# Side-chain replacements in a nanobody modelled against pterin-4-alpha-carbinolamine dehydratase

The starting design was a 120-residue nanobody (VHH) that had no reliably defined position on its target, pterin-4-alpha-carbinolamine dehydratase from Chromatiaceae.

Target sequence: MSVPISEADVSGTAAGYPWRRRERPLRLERKLVFADYELLREFLQRAGDLSEETGIYPNLSFGRTYVNLTLFADEQSGELTAESERFALRIDNLVEPPEEPMP

Starting nanobody: QVQLQESGGGLVQAGGSLRLSCAASGSIFANSVVGWYRQAPGKQRELVAHSFPDGPPGYADSVKGRFTISRDNAKNTVYLQMNSLKPEDTAVYYCNAFVYTSGHGVKDYWGQGTQVTVSS

In silico complex, binder last:
Amino acid sequence: MSVPISEADVSGTAAGYPWRRRERPLRLERKLVFADYELLREFLQRAGDLSEETGIYPNLSFGRTYVNLTLFADEQSGELTAESERFALRIDNLVEPPEEPMP
Amino acid sequence: QVQLQESGGGLVQAGGSLRLSCAASGSIFANSVVGWYRQAPGKQRELVAHSFPDGPPGYADSVKGRFTISRDNAKNTVYLQMNSLKPEDTAVYYCNAFVYTSGHGVKDYWGQGTQVTVSS
């Protein structure tokens, strides 16, 4: 089992795993807040690109400066898939403040 | 496969008006953030106006009070009414639909652009 999901509910959040695990139905949830719409839009574009790459499509609910992402358990197995959990970690990498990039 | 088509660009004198249209090839605008962007020669593309499915529209400071974004969901069309045009409004204007569907992901659609030229 991977690291338990943090209950922290803010963008740029506390240490640890920032996704919240919920039941009925089993799912991972994360809320992200951005300083303005262009930052939110840039994130959503990158998340959309990741979805196209991986085939994993979270539910998204967003306003001007926030987004709620939900990754549901696989309908057939009733479990969160390894692919969904890896997707969540890759989303986390999109929102972490980047270190200076190295070639 | 959704396509966006802009129209309504052209040459206009300063102080004049134009109305840009963006027609979608499908019923996508109900759950879309719709944006108008522009790009002048040698400059980066910039957001001019955006409209959310609910809530008030937003505008770049340079166009507030002069430009109005609106929607006609029945026609799958969005509009940019541009009044009191200035030479600095000269640019190619692009329509954008930032579409999401629960469980299907985020899609980002762009039109090919329409030229707006404002003469002094």
């Amino acid at each position: 089992m991977s690291v338990p999901i943090s209950e922290a509910d803010v963008s740029g959040t506390a240490a640890g795993y920032p996704w919240r695990r919920r039941e009925r139905p089993l799912r991972l949830e994360r809320k992200l807040v951005f300083a303005d719409y262009e930052l939110l839009r840039e994130f959503l574009q990158r998340a959309g690109d990741l979805s196209e790459e991986t085939g994993i499509y979270p539910n998204l609910s967003f306003g001007r400066t926030y987004v709620n992402l939900t990754l549901f358990a696989d309908e057939q197995s009733g479990e969160l898939t390894a692919e969904s959990e890896r997707f969540a970690l890759r989303i986390d990498n999109l929102v972490e403040p980047p270190e200076e990039p190295m070639p | 496969q959704v396509q966006l088509q802009e129209s309504g660009g052209g040459l206009v004198q300063a102080g004049g008006s134009l109305r840009l249209s963006c027609a979608a090839s499908g019923s996508i605008f109900a759950n879309s953030v719709v944006g108008w962007y522009r790009q002048a020669p040698g400059k980066q593309r910039e957001l001019v106006a955006h409209s959310f499915p609910d809530g008030p529209p937003g505008y770049a400071d340079s166009v507030k009070g002069r430009f109005t974004i609106s929607r006609d969901n029945a026609k799958n069309t969005v509009y940019l009414q541009m009044n009191s045009l200035k030479p600095e409004d000269t640019a190619v204007y692009y329509c954008n639909a930032f579409v999401y569907t629960s469980g299907h992901g985020v899609k980002d659609y762009w039109g090919q652009g329409t030229q707006v030229t404002v003469s002094s």

Every structure and every effect on binding described here came from computation, and none was measured. Residues were numbered sequentially along each chain, not by an antibody scheme. Each variant was built from, and compared with, the best design so far, termed the template.

## 1. H104R

The modelled complex suggested that H104R did not change binding. Arginine brought a longer, positively charged side chain to CDR3, but the nanobody's placement remained uncertain, and the starting design stayed the template.

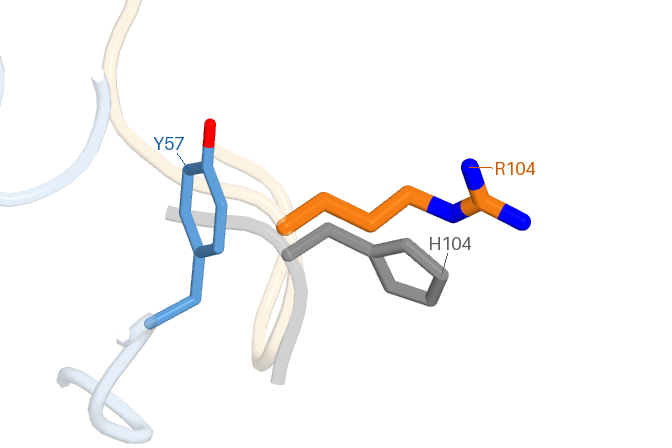
H104R is shown near target Tyr57, with the old side chain in gray, the new one in orange and target residues in blue. In every panel, a dashed line is a polar contact in that particular model; the text counts only contacts that most of the models share.

## 2. H50W

H50W appeared inconsequential for predicted binding. The larger aromatic ring in CDR2 offered more surface for burial, yet no dependable pose emerged, and the replacement was set aside.

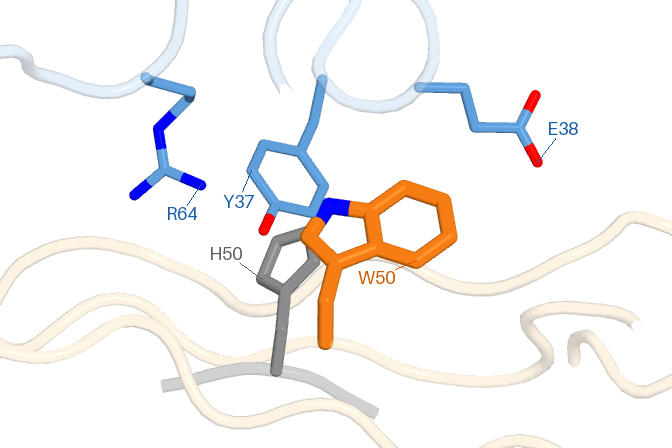
H50W is shown with target Tyr37, Glu38 and Arg64.

## 3. S102L

The S102L variant, modelled with the target, was seemingly no different as a binder. The leucine in CDR3 made no consistent contact, so its added hydrophobic surface presumably went unused. Ser102 was retained.

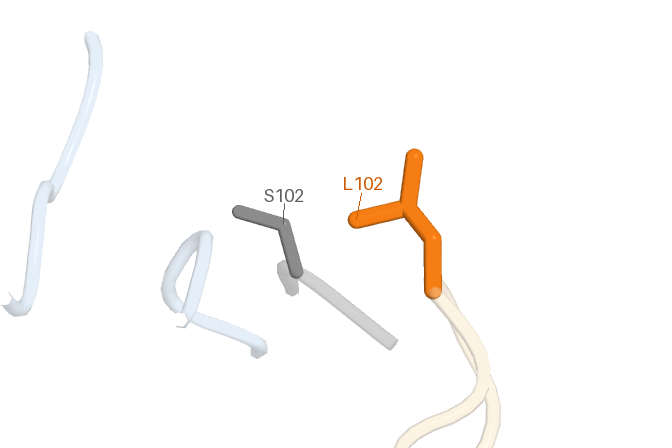
S102L is shown with the old binder laid onto the new pose and no target residue close enough to draw.

## 4. D108A

The D108A variant was predicted to perform worse than the template. Alanine removed a negative charge from CDR3, but neither design had a settled pose, so no particular contact could explain the loss. Asp108 was kept.

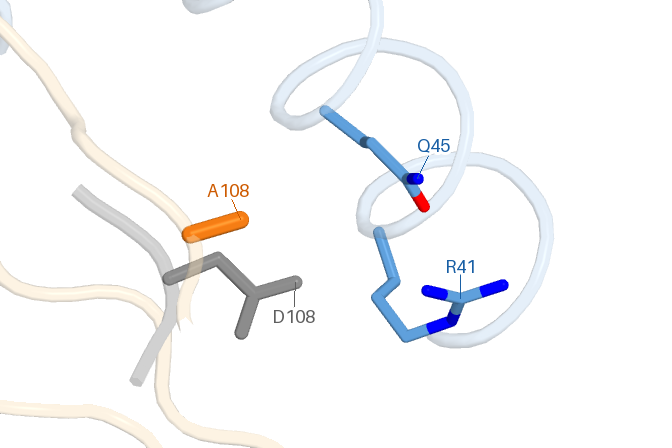
D108A is shown with target Arg41 and Gln45.

## 5. V33D and G105D

For V33D with G105D, predicted binding was lower. The pair put carboxylates in place of a hydrophobic CDR1 residue and a flexible CDR3 glycine. With the pose still unresolved, the cause could not be assigned to either, and both were discarded.

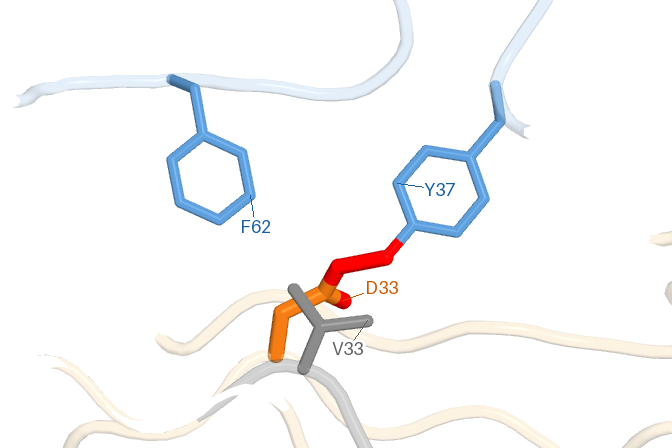
V33D is shown with target Tyr37 and Phe62.

## 6. Y100I

Y100I was binding-neutral in the prediction. Exchanging this CDR3 tyrosine for a branched aliphatic residue left the placement ambiguous, so the variant said little about what the position needed in a formed interface. The template was unchanged.

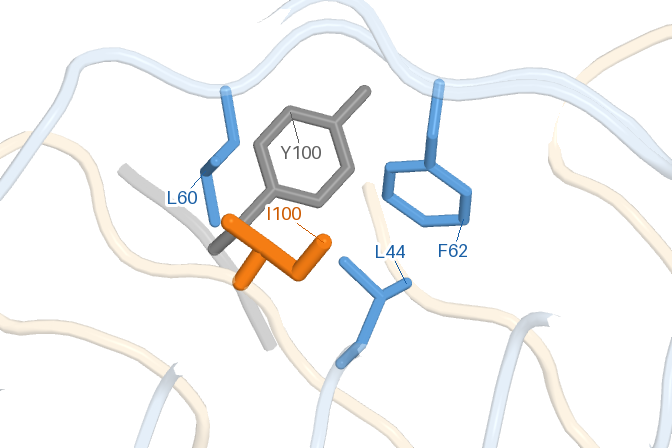
Y100I is shown with target Leu44, Leu60 and Phe62.

## 7. P57W

The model suggested that P57W left binding much as it was. The tryptophan in CDR2 only grazed target Arg64, apparently too lightly to anchor the nanobody, and was not adopted.

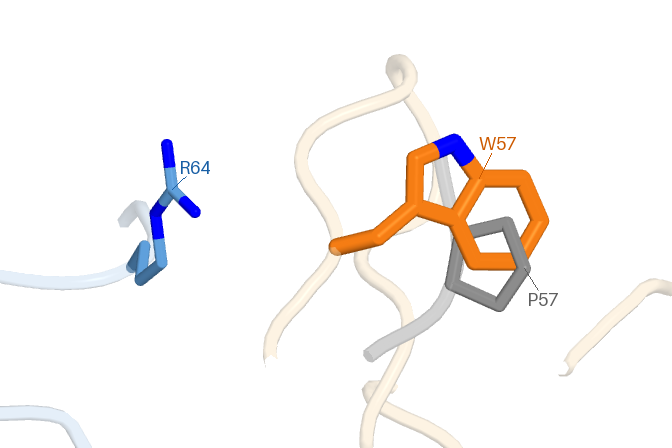
P57W is shown with target Arg64.

## 8. H104R and V106I

H104R together with V106I appeared to make no difference to predicted binding. In CDR3, Arg104 brushed target Glu52 and Tyr57, while Ile106 rested against target Leu60. That hydrophobic pairing was chemically reasonable but brought no evident gain, and the starting design remained the template.

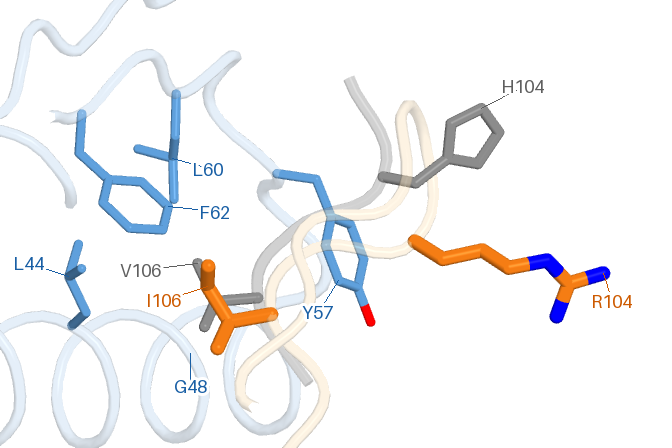
V106I and H104R are shown with target Leu44, Gly48, Tyr57, Leu60 and Phe62.

## 9. G58F

The G58F variant, modelled in complex, was seemingly a far stronger binder. Where glycine had offered no side chain in an uncertain pose, the phenylalanine in CDR2 lay against Arg64 in a target loop. An aromatic ring can cover arginine's aliphatic stem and interact favorably with its positive charge, which plausibly gave the nanobody an anchor. This variant became the template.

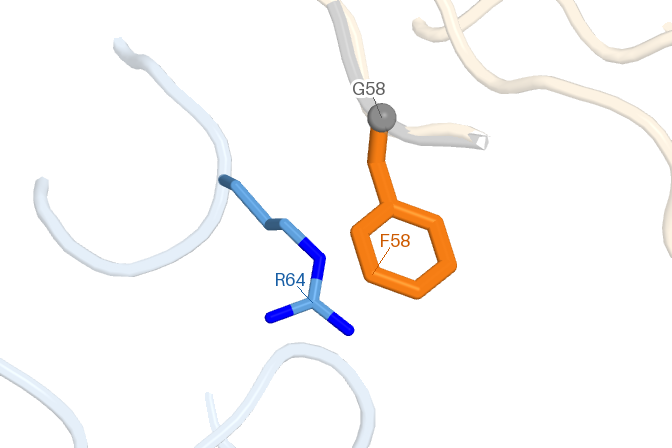
G58F is shown with target Arg64, the old binder being laid onto the new pose.

## 10. F52E and H104Y

The variant combining F52E and H104Y was predicted to outperform the template. In CDR2, Phe52 had contacted target Tyr37, Gly63 and Arg64. Glutamate gave up Tyr37 but kept the other two and hydrogen-bonded to the Arg64 backbone, placing a negative charge by a basic residue. In CDR3, the backbone of His104 had hydrogen-bonded to target Glu52, whereas Tyr104 merely skimmed target Tyr57.

The pose also shifted. Binder Asn31 gained a hydrogen bond to the target Leu60 backbone, binder His50 gained one to target Arg64, and binder Val33 met target Gly63. Meanwhile, binder Pro53 left target Phe62, and binder Asp54 lost its backbone hydrogen bond with Phe62 and its bond to target Tyr66. The new arrangement may have suited the Arg64 loop better, though neither replacement could be credited alone. Both were carried forward.

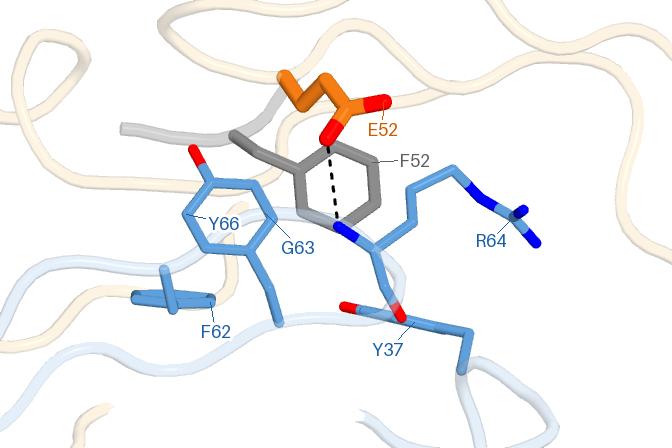
F52E is shown with target Tyr37, Phe62, Gly63, Arg64 and Tyr66.

## 11. F58G and F98L

For F58G with F98L, predicted binding was far lower. Gly58 scarcely reached target Arg64. In CDR3, leucine preserved the contacts of Phe98 with target Arg41 and Leu44 but exchanged Phe62 for Gln45. The hydrogen bonds from binder Asn31 and His50 disappeared, as did the contact of Val33 with target Gly63.

New contacts from binder Leu47, Asn96 and Tyr100, to target Tyr37, Arg41 and Asn59 respectively, evidently did not compensate. Given the effect of G58F, losing that ring probably contributed, while the share due to F98L remained unknown. The template was retained.

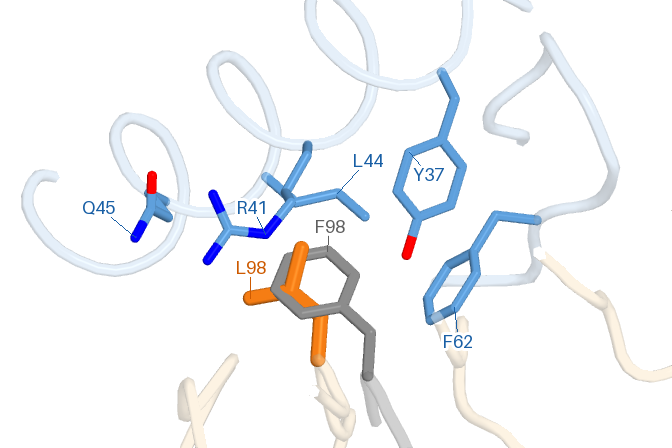
F98L is shown with target Tyr37, Arg41, Leu44, Gln45 and Phe62.

## 12. Y100W

Y100W was computed to be binding-neutral. Tyr100 had hydrogen-bonded to the target Pro58 backbone and lain against Leu60 and Phe62. Tryptophan preserved these interactions and added packing against target Ala47, Gly48 and Pro58. The position thus seemed to tolerate a larger aromatic hydrogen-bond donor without rewarding it, and tyrosine stayed.

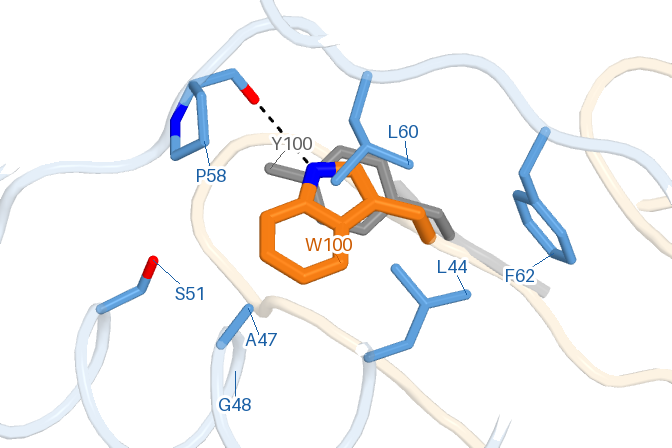
Y100W is shown with target Leu44, Ala47, Gly48, Ser51, Pro58, Leu60 and Phe62.

## 13. D54E

The modelled complex suggested that D54E did not alter binding. Both acidic side chains made only glancing contact with target Tyr66, so the extra methylene in CDR2 apparently reached nothing useful. Asp54 was retained.

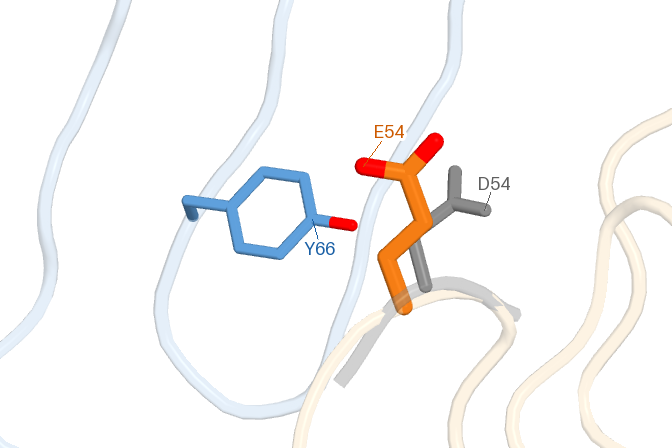
D54E is shown with target Tyr66.

## 14. V33Q and H50V

V33Q with H50V appeared highly detrimental to predicted binding. Val33 had contacted target Tyr37, Phe62, Gly63 and Arg64, but glutamine kept only the aromatic pair. At position 50, valine still met target Tyr37 but lost histidine's packing and hydrogen bond with Arg64. Binder Asn31 also lost its bond to the target Leu60 backbone.

The nanobody's own Tyr37, in the framework, gained hydrogen bonds to target Glu38 and Arg41. These seemingly could not offset a weakened hold on the Arg64 loop, from which both replacements had withdrawn. Neither was kept.

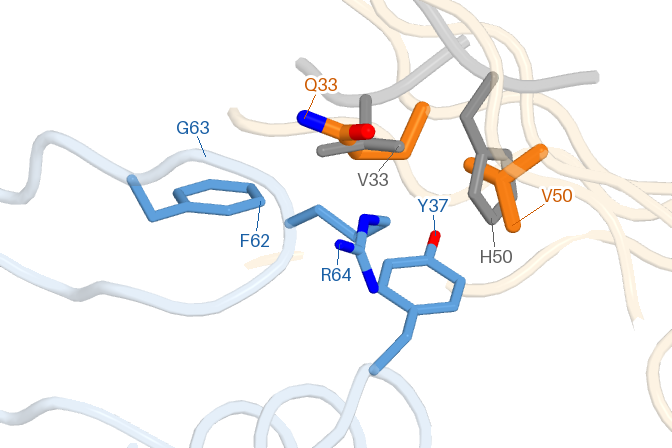
V33Q and H50V are shown with target Tyr37, Phe62, Gly63 and Arg64.

## 15. F98H

The F98H variant, as modelled, was seemingly a much weaker binder. Histidine contacted target Arg41, Leu44 and Phe62, as phenylalanine had, and even added a hydrogen bond to target Tyr37, while binder Asn31 lost its bond to the Leu60 backbone. A smaller, polar ring probably suited the hydrophobic surface of Leu44 and Phe62 poorly, at a cost that one new hydrogen bond could not repay. Phe98 remained.

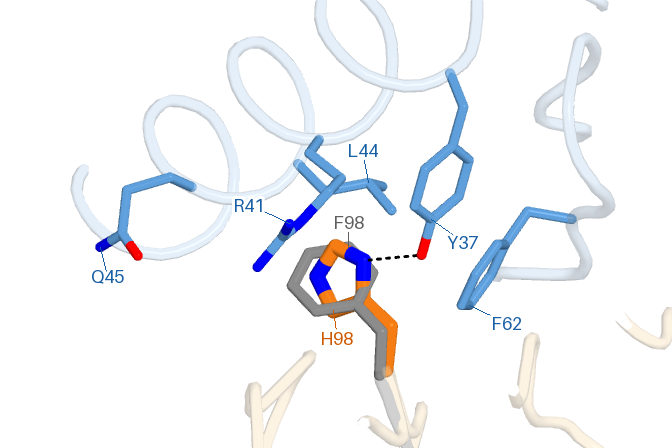
F98H is shown with target Tyr37, Arg41, Leu44, Gln45 and Phe62.

## 16. S102Y and D108S

The variant carrying S102Y and D108S was predicted to perform far worse than the template. Ser102 had lightly touched target Tyr57, Pro58 and Asn59, and Asp108 had formed a salt bridge with target Arg41. After the replacements, the pose could no longer be established. Loss of the charge pair was a plausible cause, consistent with D108A, although crowding by the tyrosine could not be excluded. The template was unchanged.

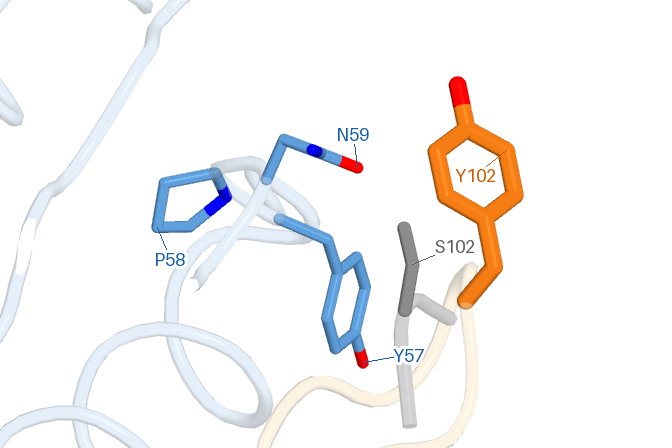
S102Y is shown with target Tyr57, Pro58 and Asn59.

## 17. N31T and F58G

For N31T with F58G, computed binding was much lower. The shorter threonine in CDR1 lost asparagine's hydrogen bond to the target Leu60 backbone and found no stable substitute, while Gly58 again had little contact with target Arg64. Binder Tyr37 gained bonds to target Glu38 and Arg41, as in variant 14, again without rescuing the design. Since removal of Phe58 might alone have explained the decline, the cost of N31T was uncertain. Both were discarded.

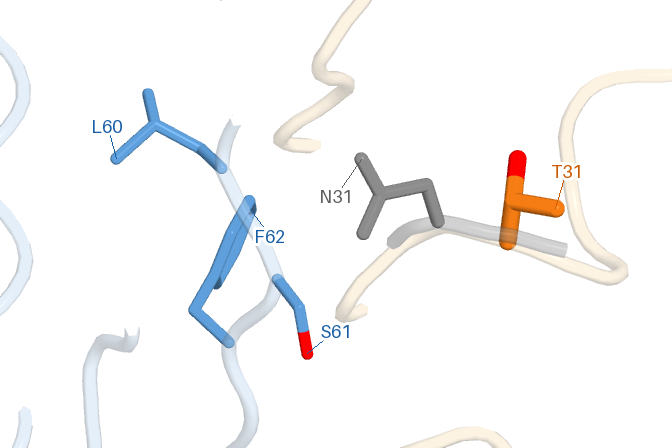
N31T is shown with target Leu60, Ser61 and Phe62.

## 18. P56S

P56S was predicted to help binding. Neither proline nor serine at this CDR2 position made lasting contact with the target, but binder Pro53 regained its packing against target Phe62. The benefit was therefore probably indirect, with release of proline's backbone constraint perhaps letting the loop settle closer. This variant became the template.

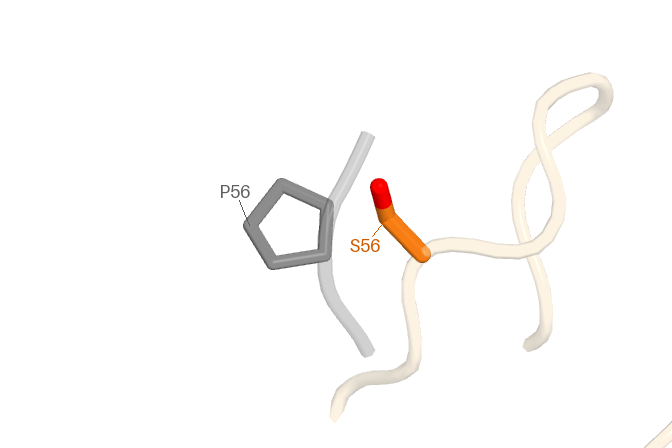
P56S is shown with no target residue near enough to draw.

## The final design and what the target favored

The best design overall carried F52E, P56S, G58F and H104Y. It had a confidently modelled interface and was predicted to bind far better than the starting nanobody.

Final nanobody: QVQLQESGGGLVQAGGSLRLSCAASGSIFANSVVGWYRQAPGKQRELVAHSEPDGSPFYADSVKGRFTISRDNAKNTVYLQMNSLKPEDTAVYYCNAFVYTSGYGVKDYWGQGTQVTVSS

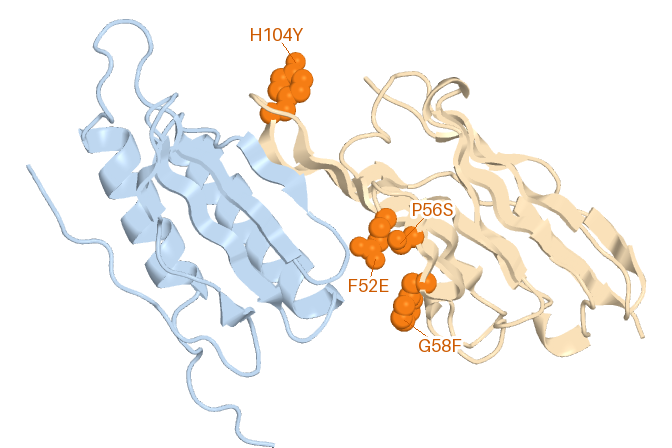
The whole final complex is shown with the target in pale blue, the binder in pale orange and side chains differing from the start as orange spheres.

The predictions favored a hold on two neighbouring parts of the target. The first was the loop bearing Gly63 and Arg64. An aromatic ring at binder position 58, lying against Arg64, had the clearest support. His50 and Glu52 supplied hydrogen bonds to that arginine, and the small hydrophobic Val33 fitted against target Tyr37, Phe62 and Gly63, although support for these three came mainly from paired replacements. Serine was preferred to proline at position 56, with Pro53 resting on target Phe62.

The second was the surface between the target helix bearing Arg41, Leu44 and Gln45 and the strand bearing Leu60 and Phe62. Here the models favored a nonpolar aromatic ring at binder position 98 and an acid at 108 to pair with Arg41, with Val106 covering Leu44. Position 100 accepted tyrosine or tryptophan, each bonding to the target Pro58 backbone, and the amide of binder Asn31 engaged the Leu60 backbone.

The predictions argued against removing the ring at 58, putting a polar ring at 98 or neutralizing 108, and against changing Val33 and His50 together so that they released the Arg64 loop. Extra bulk at 100 and extra reach at 54 brought no predicted gain, and new contacts elsewhere did not make up for losing the central ones.